The target was a YceI family protein from Actinomycetes.

Target sequence: MAELDASMSGEWRFDPEHTRVGFSAKHAMITTVRGAFNDVEGIIQLDADNLSASTVTVRLQATSVDTRNEKRDAHLRSPDFFDVETYPEIVFTSSTIDEVEENNFMVVGDLTIRDTTKQVAIPIVLLGVSRDPMGNLRAGFEATRRLNRRDYGLEWNLPLDTGGVLVSEKVTLEFEISAIKSEGEAQG

Starting minibinder sequence: SPQYFTEEELDELKNLTPEEQVEVVAEVAEENPEAAKQVVDRIAEIAYRKGLEAARGVLRAVRQYILGEVVSPKVEVQLAELFQAVKEVERELQ

Computed backbone of the complex, before any changes:
Amino acid sequence: MAELDASMSGEWRFDPEHTRVGFSAKHAMITTVRGAFNDVEGIIQLDADNLSASTVTVRLQATSVDTRNEKRDAHLRSPDFFDVETYPEIVFTSSTIDEVEENNFMVVGDLTIRDTTKQVAIPIVLLGVSRDPMGNLRAGFEATRRLNRRDYGLEWNLPLDTGGVLVSEKVTLEFEISAIKSEGEAQG
Amino acid sequence: SPQYFTEEELDELKNLTPEEQVEVVAEVAEENPEAAKQVVDRIAEIAYRKGLEAARGVLRAVRQYILGEVVSPKVEVQLAELFQAVKEVERELQ
Repeated sequence: MAELDASMSGEWRFDPEHTRVGFSAKHAMITTVRGAFNDVEGIIQLDADNLSASTVTVRLQATSVDTRNEKRDAHLRSPDFFDVETYPEIVFTSSTIDEVEENNFMVVGDLTIRDTTKQVAIPIVLLGVSRDPMGNLRAGFEATRRLNRRDYGLEWNLPLDTGGVLVSEKVTLEFEISAIKSEGEAQG
Repeated sequence: SPQYFTEEELDELKNLTPEEQVEVVAEVAEENPEAAKQVVDRIAEIAYRKGLEAARGVLRAVRQYILGEVVSPKVEVQLAELFQAVKEVERELQ
């Protein structure tokens, strides 16, 4: 059973090989399009005794979007959508971190996509903390958040003949995070 | 600042469940975010008077609402304000 304690205080970095920042949306109202950003960087500064002093910053390289459809990914990178040449990063910067119940947190912060920044609340679950075979202290987190992509000016779509839309405005963000505590030689 | 609700209207919030209180904040915030601030403040006052478990009930209700709904940015801000106001109540009562 995992609980926050004082030994967990410090800097944690997302392990990109075991972290997924993904999304899903409905296509033609019945199928699900799934994608991810393959280039993710995250840093947690954790004060386990005073969560309000803690911070999280997440950076995604927008060009790393991957829906397993090369034509769609090229469009998502273009000025009609993410415009990755102008806005290379999608950034989340926390403002508050609070525990609601054991292992259940709420992180509020600013999410920037393109030229639009909006405050969002991200419910997060701590799944566990353990030492891996290399001796690293590792924590697993999971989060899900639904957003409307139009709130960030992401309005591209193709109309269906029946008056529907090809890809839904509602997008589910899916976070599977494995973070490693930085326990390096900085202490002298 | 303008008065959007009477004391009697605000006092009726005490008879709602935390889930219903959160829904009221969301509904009011969609129409008028400034009016929602009055509702947020009163819910925090009610939680303070009812005690620690009532405050925690509101915090859980906000989290569950965000998990279950697509929330516009202006509603998001007021739900975050509700969460923070009630979190402060929880800290004071602990």

All structures and changes in binding described here were predicted by computation, not measured.

## Round 1: position 66

Mutating the binder from I to F at position 66 was predicted to strengthen binding. The starting design could not be placed reliably on the target, whereas the mutant docked with F66, in helix 4, against target M106, A121, P123 and R145. The larger, flat ring probably filled this mostly nonpolar patch better. This became the parent sequence.

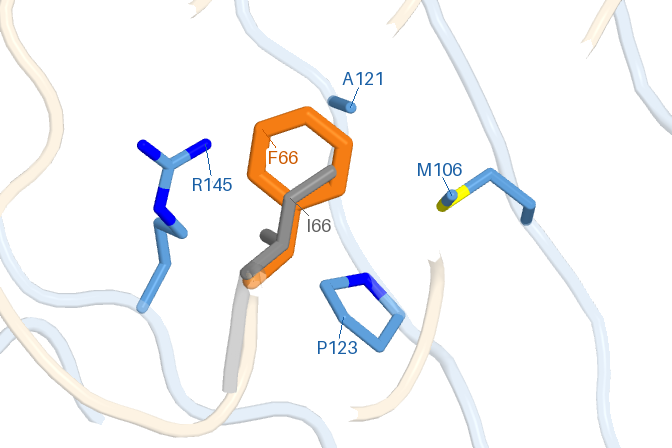
I to F at position 66, with the old side chain in gray, the new one in orange, and target M106, A121, P123 and R145 in blue. Dashes in these pictures mark polar contacts in a single prediction; the text goes by what most predictions agree on, which may be fewer bonds.

## Round 2: positions 70 and 76

V to E at position 70 and E to W at position 76 together had a strongly negative predicted effect. In the parent sequence, loop residue V70 lay against target R146 and K170, while E76 in helix 5 formed a salt bridge with target R145 and a hydrogen bond to the backbone of target A121. The mutant had no dependable binding geometry. Losing the carboxylate at 76 was a plausible cause, but neither mutation was tested alone.

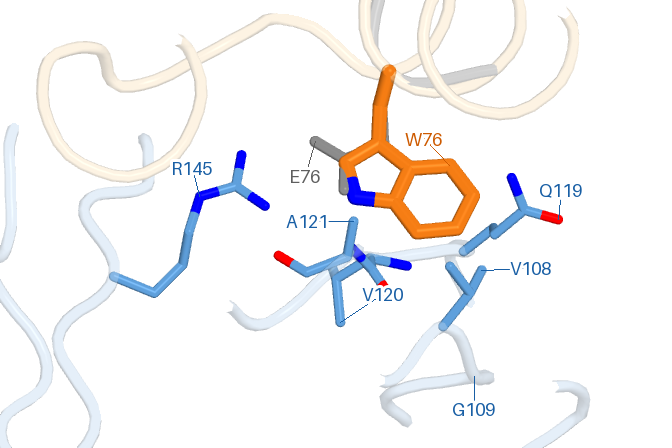
E to W at position 76, overlaid on the parent's pose near target Q119, V120, A121 and R145.

## Round 3: positions 63 and 67

With R to D at position 63 and L to F at position 67, the design was predicted to bind far more weakly. In helix 4, R63 had stretched across target V100, N104, M106 and P123 and hydrogen-bonded to the target backbone at F105 and I124. Binder L67 had also met target P123. The mutant's placement became uncertain, perhaps because aspartate was unwelcome near the target's acidic residues, or because the ring at 67 fitted poorly.

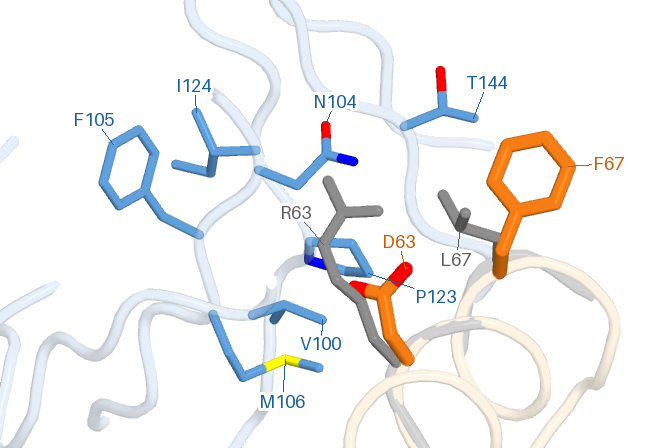
R to D at position 63 and L to F at position 67, with target V100, N104, M106 and P123.

## Round 4: positions 80 and 83

The modelled interaction got weaker with A to T at position 80 and F to L at position 83, both in helix 5. T80 reached target V108, where alanine had only grazed target Q119. L83 kept the contact with target M106 but lost those the ring had made with target D98 and V100. That reduced coverage may have outweighed the gains, which included a salt bridge from binder R60 to target E101.

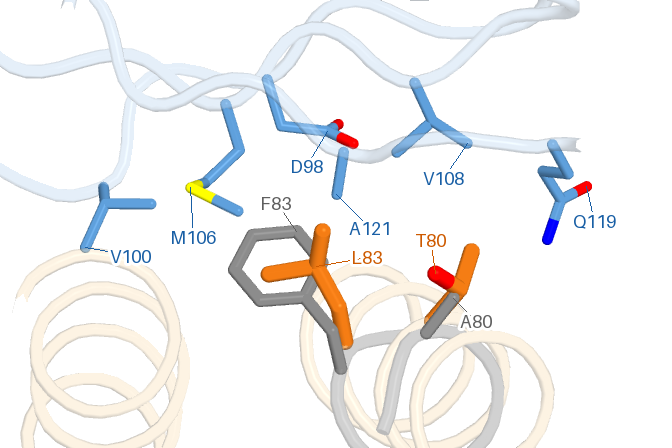
F to L at position 83 and A to T at position 80, with target D98, V100, M106 and V108.

## Round 5: position 60

R to E at position 60 was predicted to weaken binding greatly. R60, in helix 4, had rested against target V100 and E101, and no convincing complex emerged after the charge reversal. Repulsion between the new glutamate and the acidic target stretch around E101 was the likely reason.

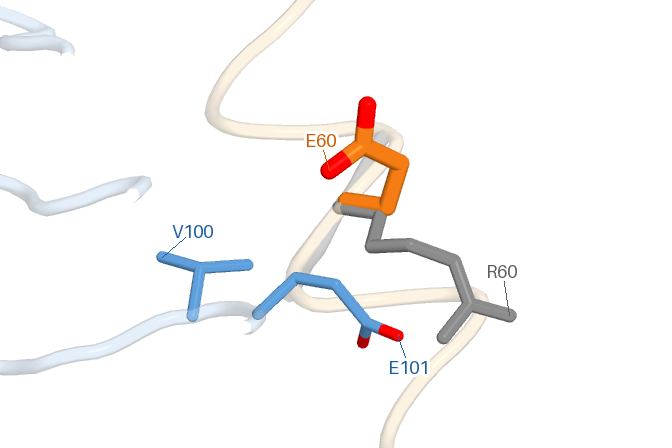
R to E at position 60, beside target V100 and E101.

## Round 6: positions 66 and 80

Combining F to Y at position 66 with A to P at position 80 made the modelled interaction much weaker. Binder F66 had occupied the patch around target M106 and P123, while A80 contributed little direct contact. The mutant could not be positioned reliably. Burying a tyrosine hydroxyl could have been costly, and proline could have distorted helix 5.

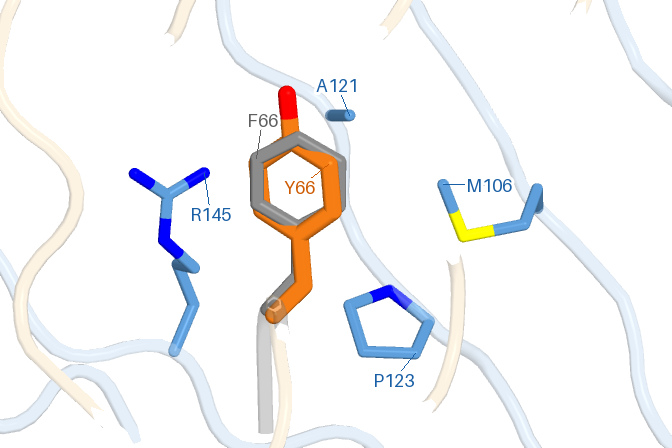
F to Y at position 66, among target M106, A121, P123 and R145.

## Round 7: positions 63 and 66

For R to N at position 63 with F to D at position 66, the predicted effect was strongly negative. Both original side chains had covered target M106 and P123, and their short, polar replacements left the docking unresolved. Putting a charge where the ring had met nonpolar surface seemed especially unfavorable, although that change was not isolated.

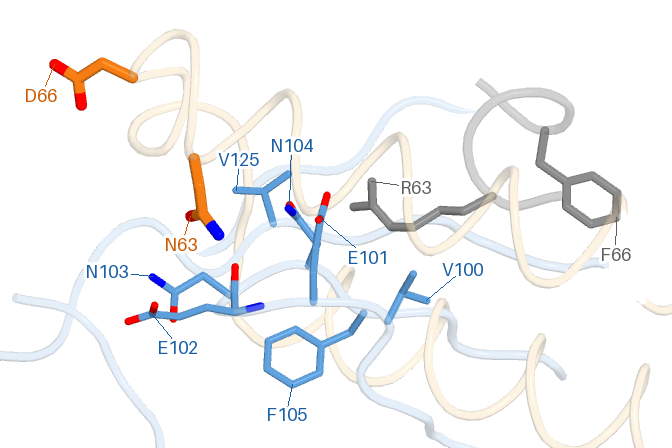
R to N at position 63 and F to D at position 66, overlaid on the parent's pose near target V100, E101, N104 and F105.

## Round 8: positions 60 and 83

A design carrying R to K at position 60 and F to L at position 83 was predicted to bind worse. R60 had contacted target V100 and E101, and F83 target D98, V100 and M106, but the mutant's contacts could not be assigned with confidence. Keeping a positive charge at 60 was not enough in this pairing. Leucine at 83 had also appeared in round 4, which cast suspicion on it without proving it responsible.

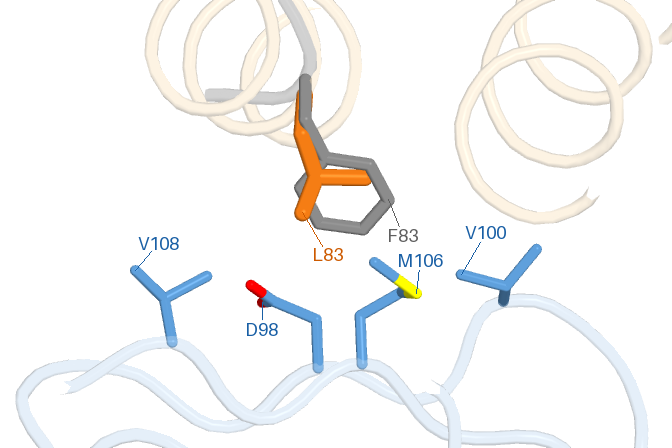
F to L at position 83, with target D98, V100, M106 and V108.

## Round 9: position 71

V to W at position 71 had a negative predicted effect. This loop valine had made only glancing contact with target R145 and D151, and with tryptophan the binder found no well-defined position. The loop may have lacked room for so large a ring.

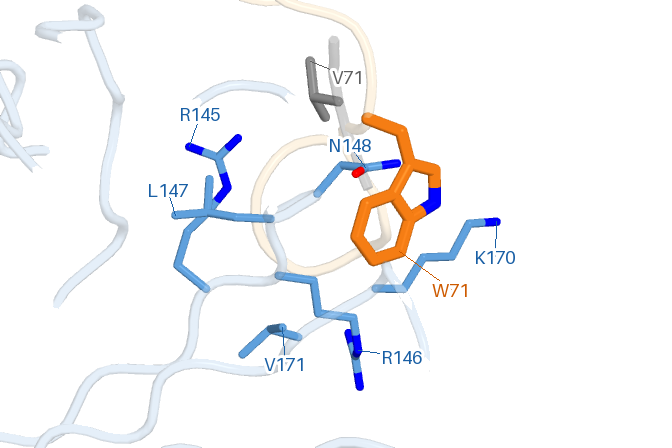
V to W at position 71, near target R145, R146, L147 and N148.

## Round 10: positions 73 and 80

With P to Y at position 73 and A to I at position 80, the design was predicted to bind far more tightly. Where A80 had scarcely reached target Q119, I80 nestled against target V108, Q119, V120 and A121. Earlier in helix 5, Y73 kept proline's contact with target K118 but lost that with target D151. The contacts suggested that isoleucine filled a gap over the target's strands, though tyrosine may also have contributed. Both mutations entered the parent sequence.

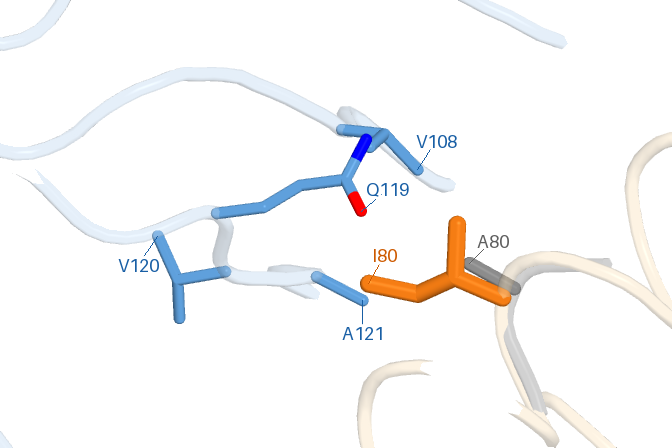
A to I at position 80, with target V108, Q119, V120 and A121.

## Round 11: positions 80 and 84

I to A at position 80, together with Q to K at position 84, was predicted to weaken binding sharply. Alanine again only brushed target Q119, and K84 lost glutamine's faint contact with target T96 and V108. Since binder Y73 was still present, this supported a role for nonpolar bulk at 80, although a penalty from lysine could not be excluded.

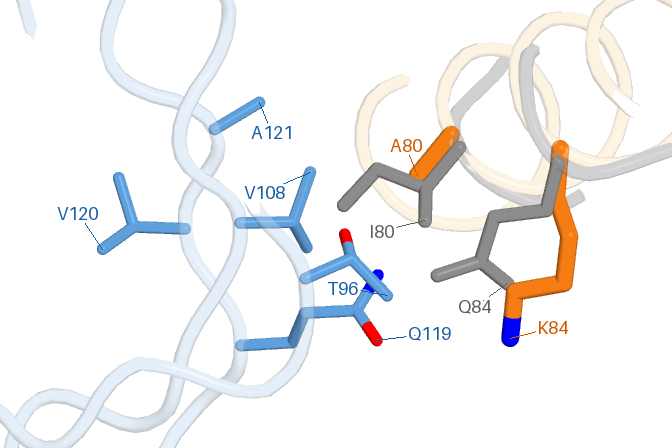
I to A at position 80 and Q to K at position 84, with target T96, V108, Q119, V120 and A121.

## Round 12: position 67

L to G at position 67 left predicted binding about the same. Leucine had leaned on target P123 and hydrogen-bonded through its backbone to target R146, while glycine only skimmed both. Those contacts were apparently dispensable, or were offset by a new hydrogen bond from binder R63 to target N104. The parent sequence kept leucine.

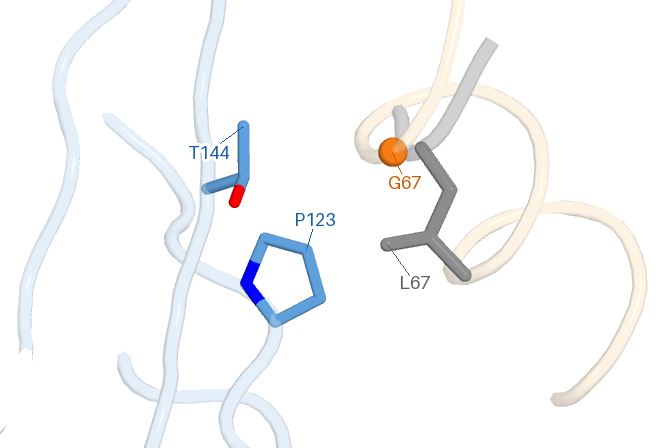
L to G at position 67, beside target P123 and T144.

## Round 13: positions 63 and 68

The predicted effect of R to S at position 63 with G to E at position 68 was roughly neutral. Of arginine's broad contacts, serine retained only target V100. E68, in helix 4, preserved glycine's hydrogen bond to target R146, which used the binder's backbone. The contacts did not explain why losing so much at 63 cost so little. Neither mutation was kept.

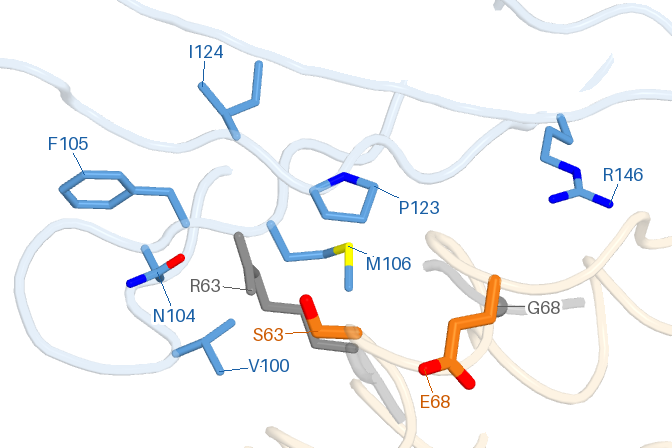
R to S at position 63 and G to E at position 68, with target V100, N104, M106, P123 and R146.

## Round 14: positions 63 and 67

The modelled interaction got stronger with R to W at position 63 and L to R at position 67. W63 covered the same target side chains as arginine and added V125, keeping the hydrogen bond to the target backbone at F105 but not at I124. R67 stayed against target P123 and gained a salt bridge with target E142.

New hydrogen bonds also linked the backbones of binder F66, V71 and Y73 to target R145, R146 and D151, respectively. Wider nonpolar coverage, charge pairing and closer seating could all have helped. Both mutations were carried into the parent sequence.

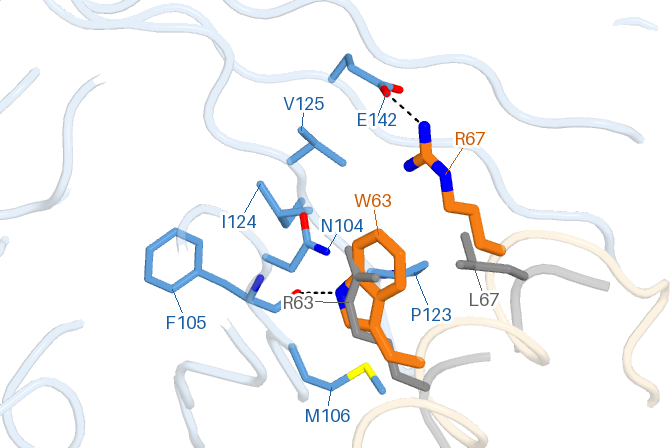
R to W at position 63 and L to R at position 67, with target F105, M106, P123, V125 and E142.

## Round 15: position 69

E to Y at position 69 made no appreciable difference to predicted binding. Either residue at this loop position made only marginal contact with target R146, suggesting that the side chain had little to do at the interface. The mutation was not retained.

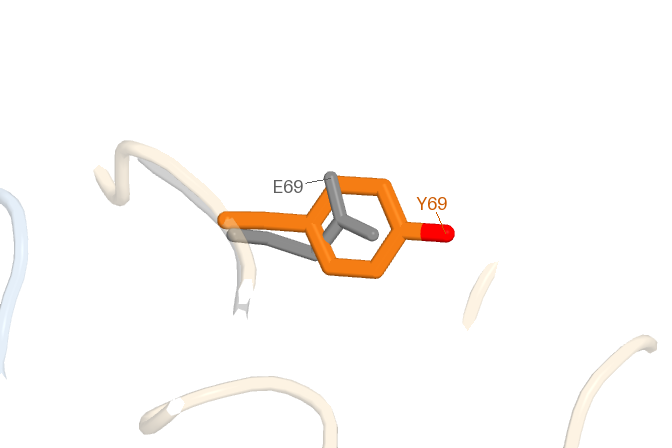
E to Y at position 69, with no target residue close enough to be drawn.

## Round 16: position 83

After mutation of F to K at position 83, the design was predicted to bind much worse. Lysine formed a hydrogen bond with target T96 and a salt bridge with target D98, but gave up the ring's packing against target V100 and M106. Binder F66 also lost its backbone hydrogen bond to target R145. The new polar bonds, which must compete with water, apparently could not replace the nonpolar contact.

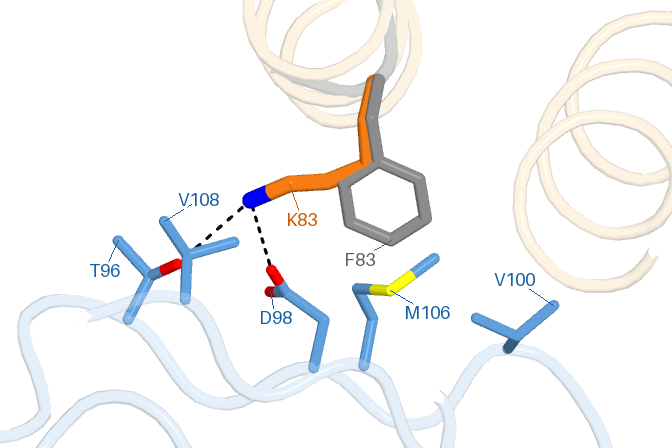
F to K at position 83, with target T96, D98, V100 and M106.

## Round 17: positions 62 and 87

Together, V to S at position 62 and K to F at position 87 were predicted to weaken binding. Position 62, in helix 4, only grazed target M106 with either residue. In helix 5, F87 lay against target T96 and D98 but lacked lysine's hydrogen bond to the backbone of target E99. Binder F66, G68 and V71 also lost backbone hydrogen bonds to target R145 or R146, despite some gains elsewhere. Removing a positive charge beside acidic residues, or loosening helix 4 with serine, may have shifted the binder.

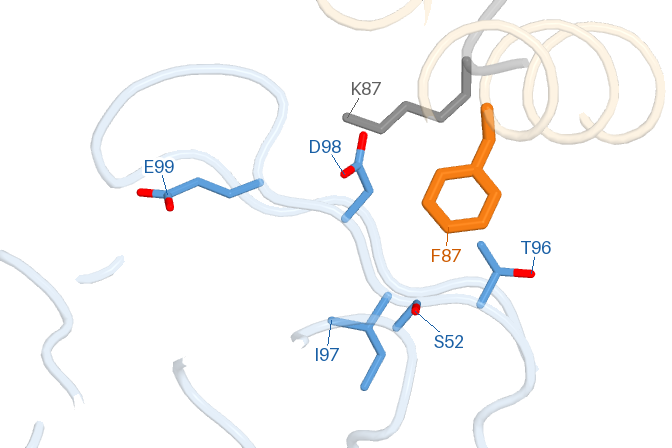
K to F at position 87, near target T96, I97, D98 and E99.

## Round 18: positions 68 and 91

With G to R at position 68 and R to K at position 91, the modelled interaction was essentially unchanged. The backbone at 68 again kept its hydrogen bond to target R146. In helix 5, K91 lost arginine's salt bridge with target D98, suggesting that this pairing mattered little. Neither mutation was adopted.

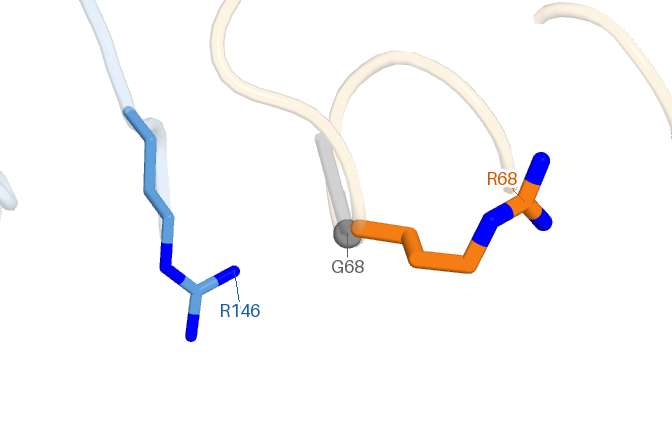
G to R at position 68, beside target R146.

## What the predictions favored

The best design came from round 14 and was predicted to bind far more tightly than the start, from which it differed by W63, F66, R67, Y73 and I80.

Final sequence: SPQYFTEEELDELKNLTPEEQVEVVAEVAEENPEAAKQVVDRIAEIAYRKGLEAARGVLRAVWQYFRGEVVSYKVEVQLIELFQAVKEVERELQ

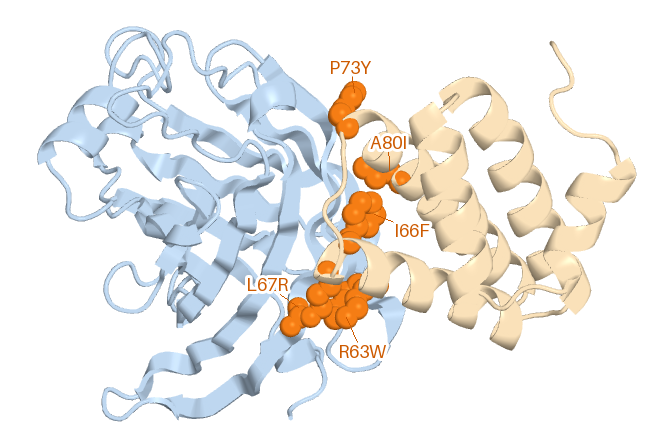
The final complex, with the target in pale blue, the binder in pale orange and the side chains that differ from the start as orange spheres.

The predictions favored large nonpolar side chains on binder helices 4 and 5, covering the target's strands around V100, M106, V108, A121 and P123. The clearest evidence, from single mutations, was for phenylalanine at binder positions 66 and 83. Isoleucine at 80 was supported by paired mutations in both directions. Tryptophan at 63 and tyrosine at 73 each arrived with a partner, so their own contributions remained uncertain.

Around this core, the favored design matched the target's charges, with binder R60 near target E101, R67 paired with target E142, E76 with target R145, and K87 beside target D98. Of these, only R60 was probed alone. The binder's backbone from 66 to 73 supplied hydrogen bonds to target R145, R146 and D151, while positions 68, 69 and 91 tolerated the substitutions tried.

The predictions argued against an acid at binder position 60, lysine at 83 and tryptophan at 71. With less certainty, because the mutations came in pairs, they also disfavored tyrosine or aspartate at 66, alanine or proline at 80, leucine at 83, and aromatic replacements for the charges at 76 and 87.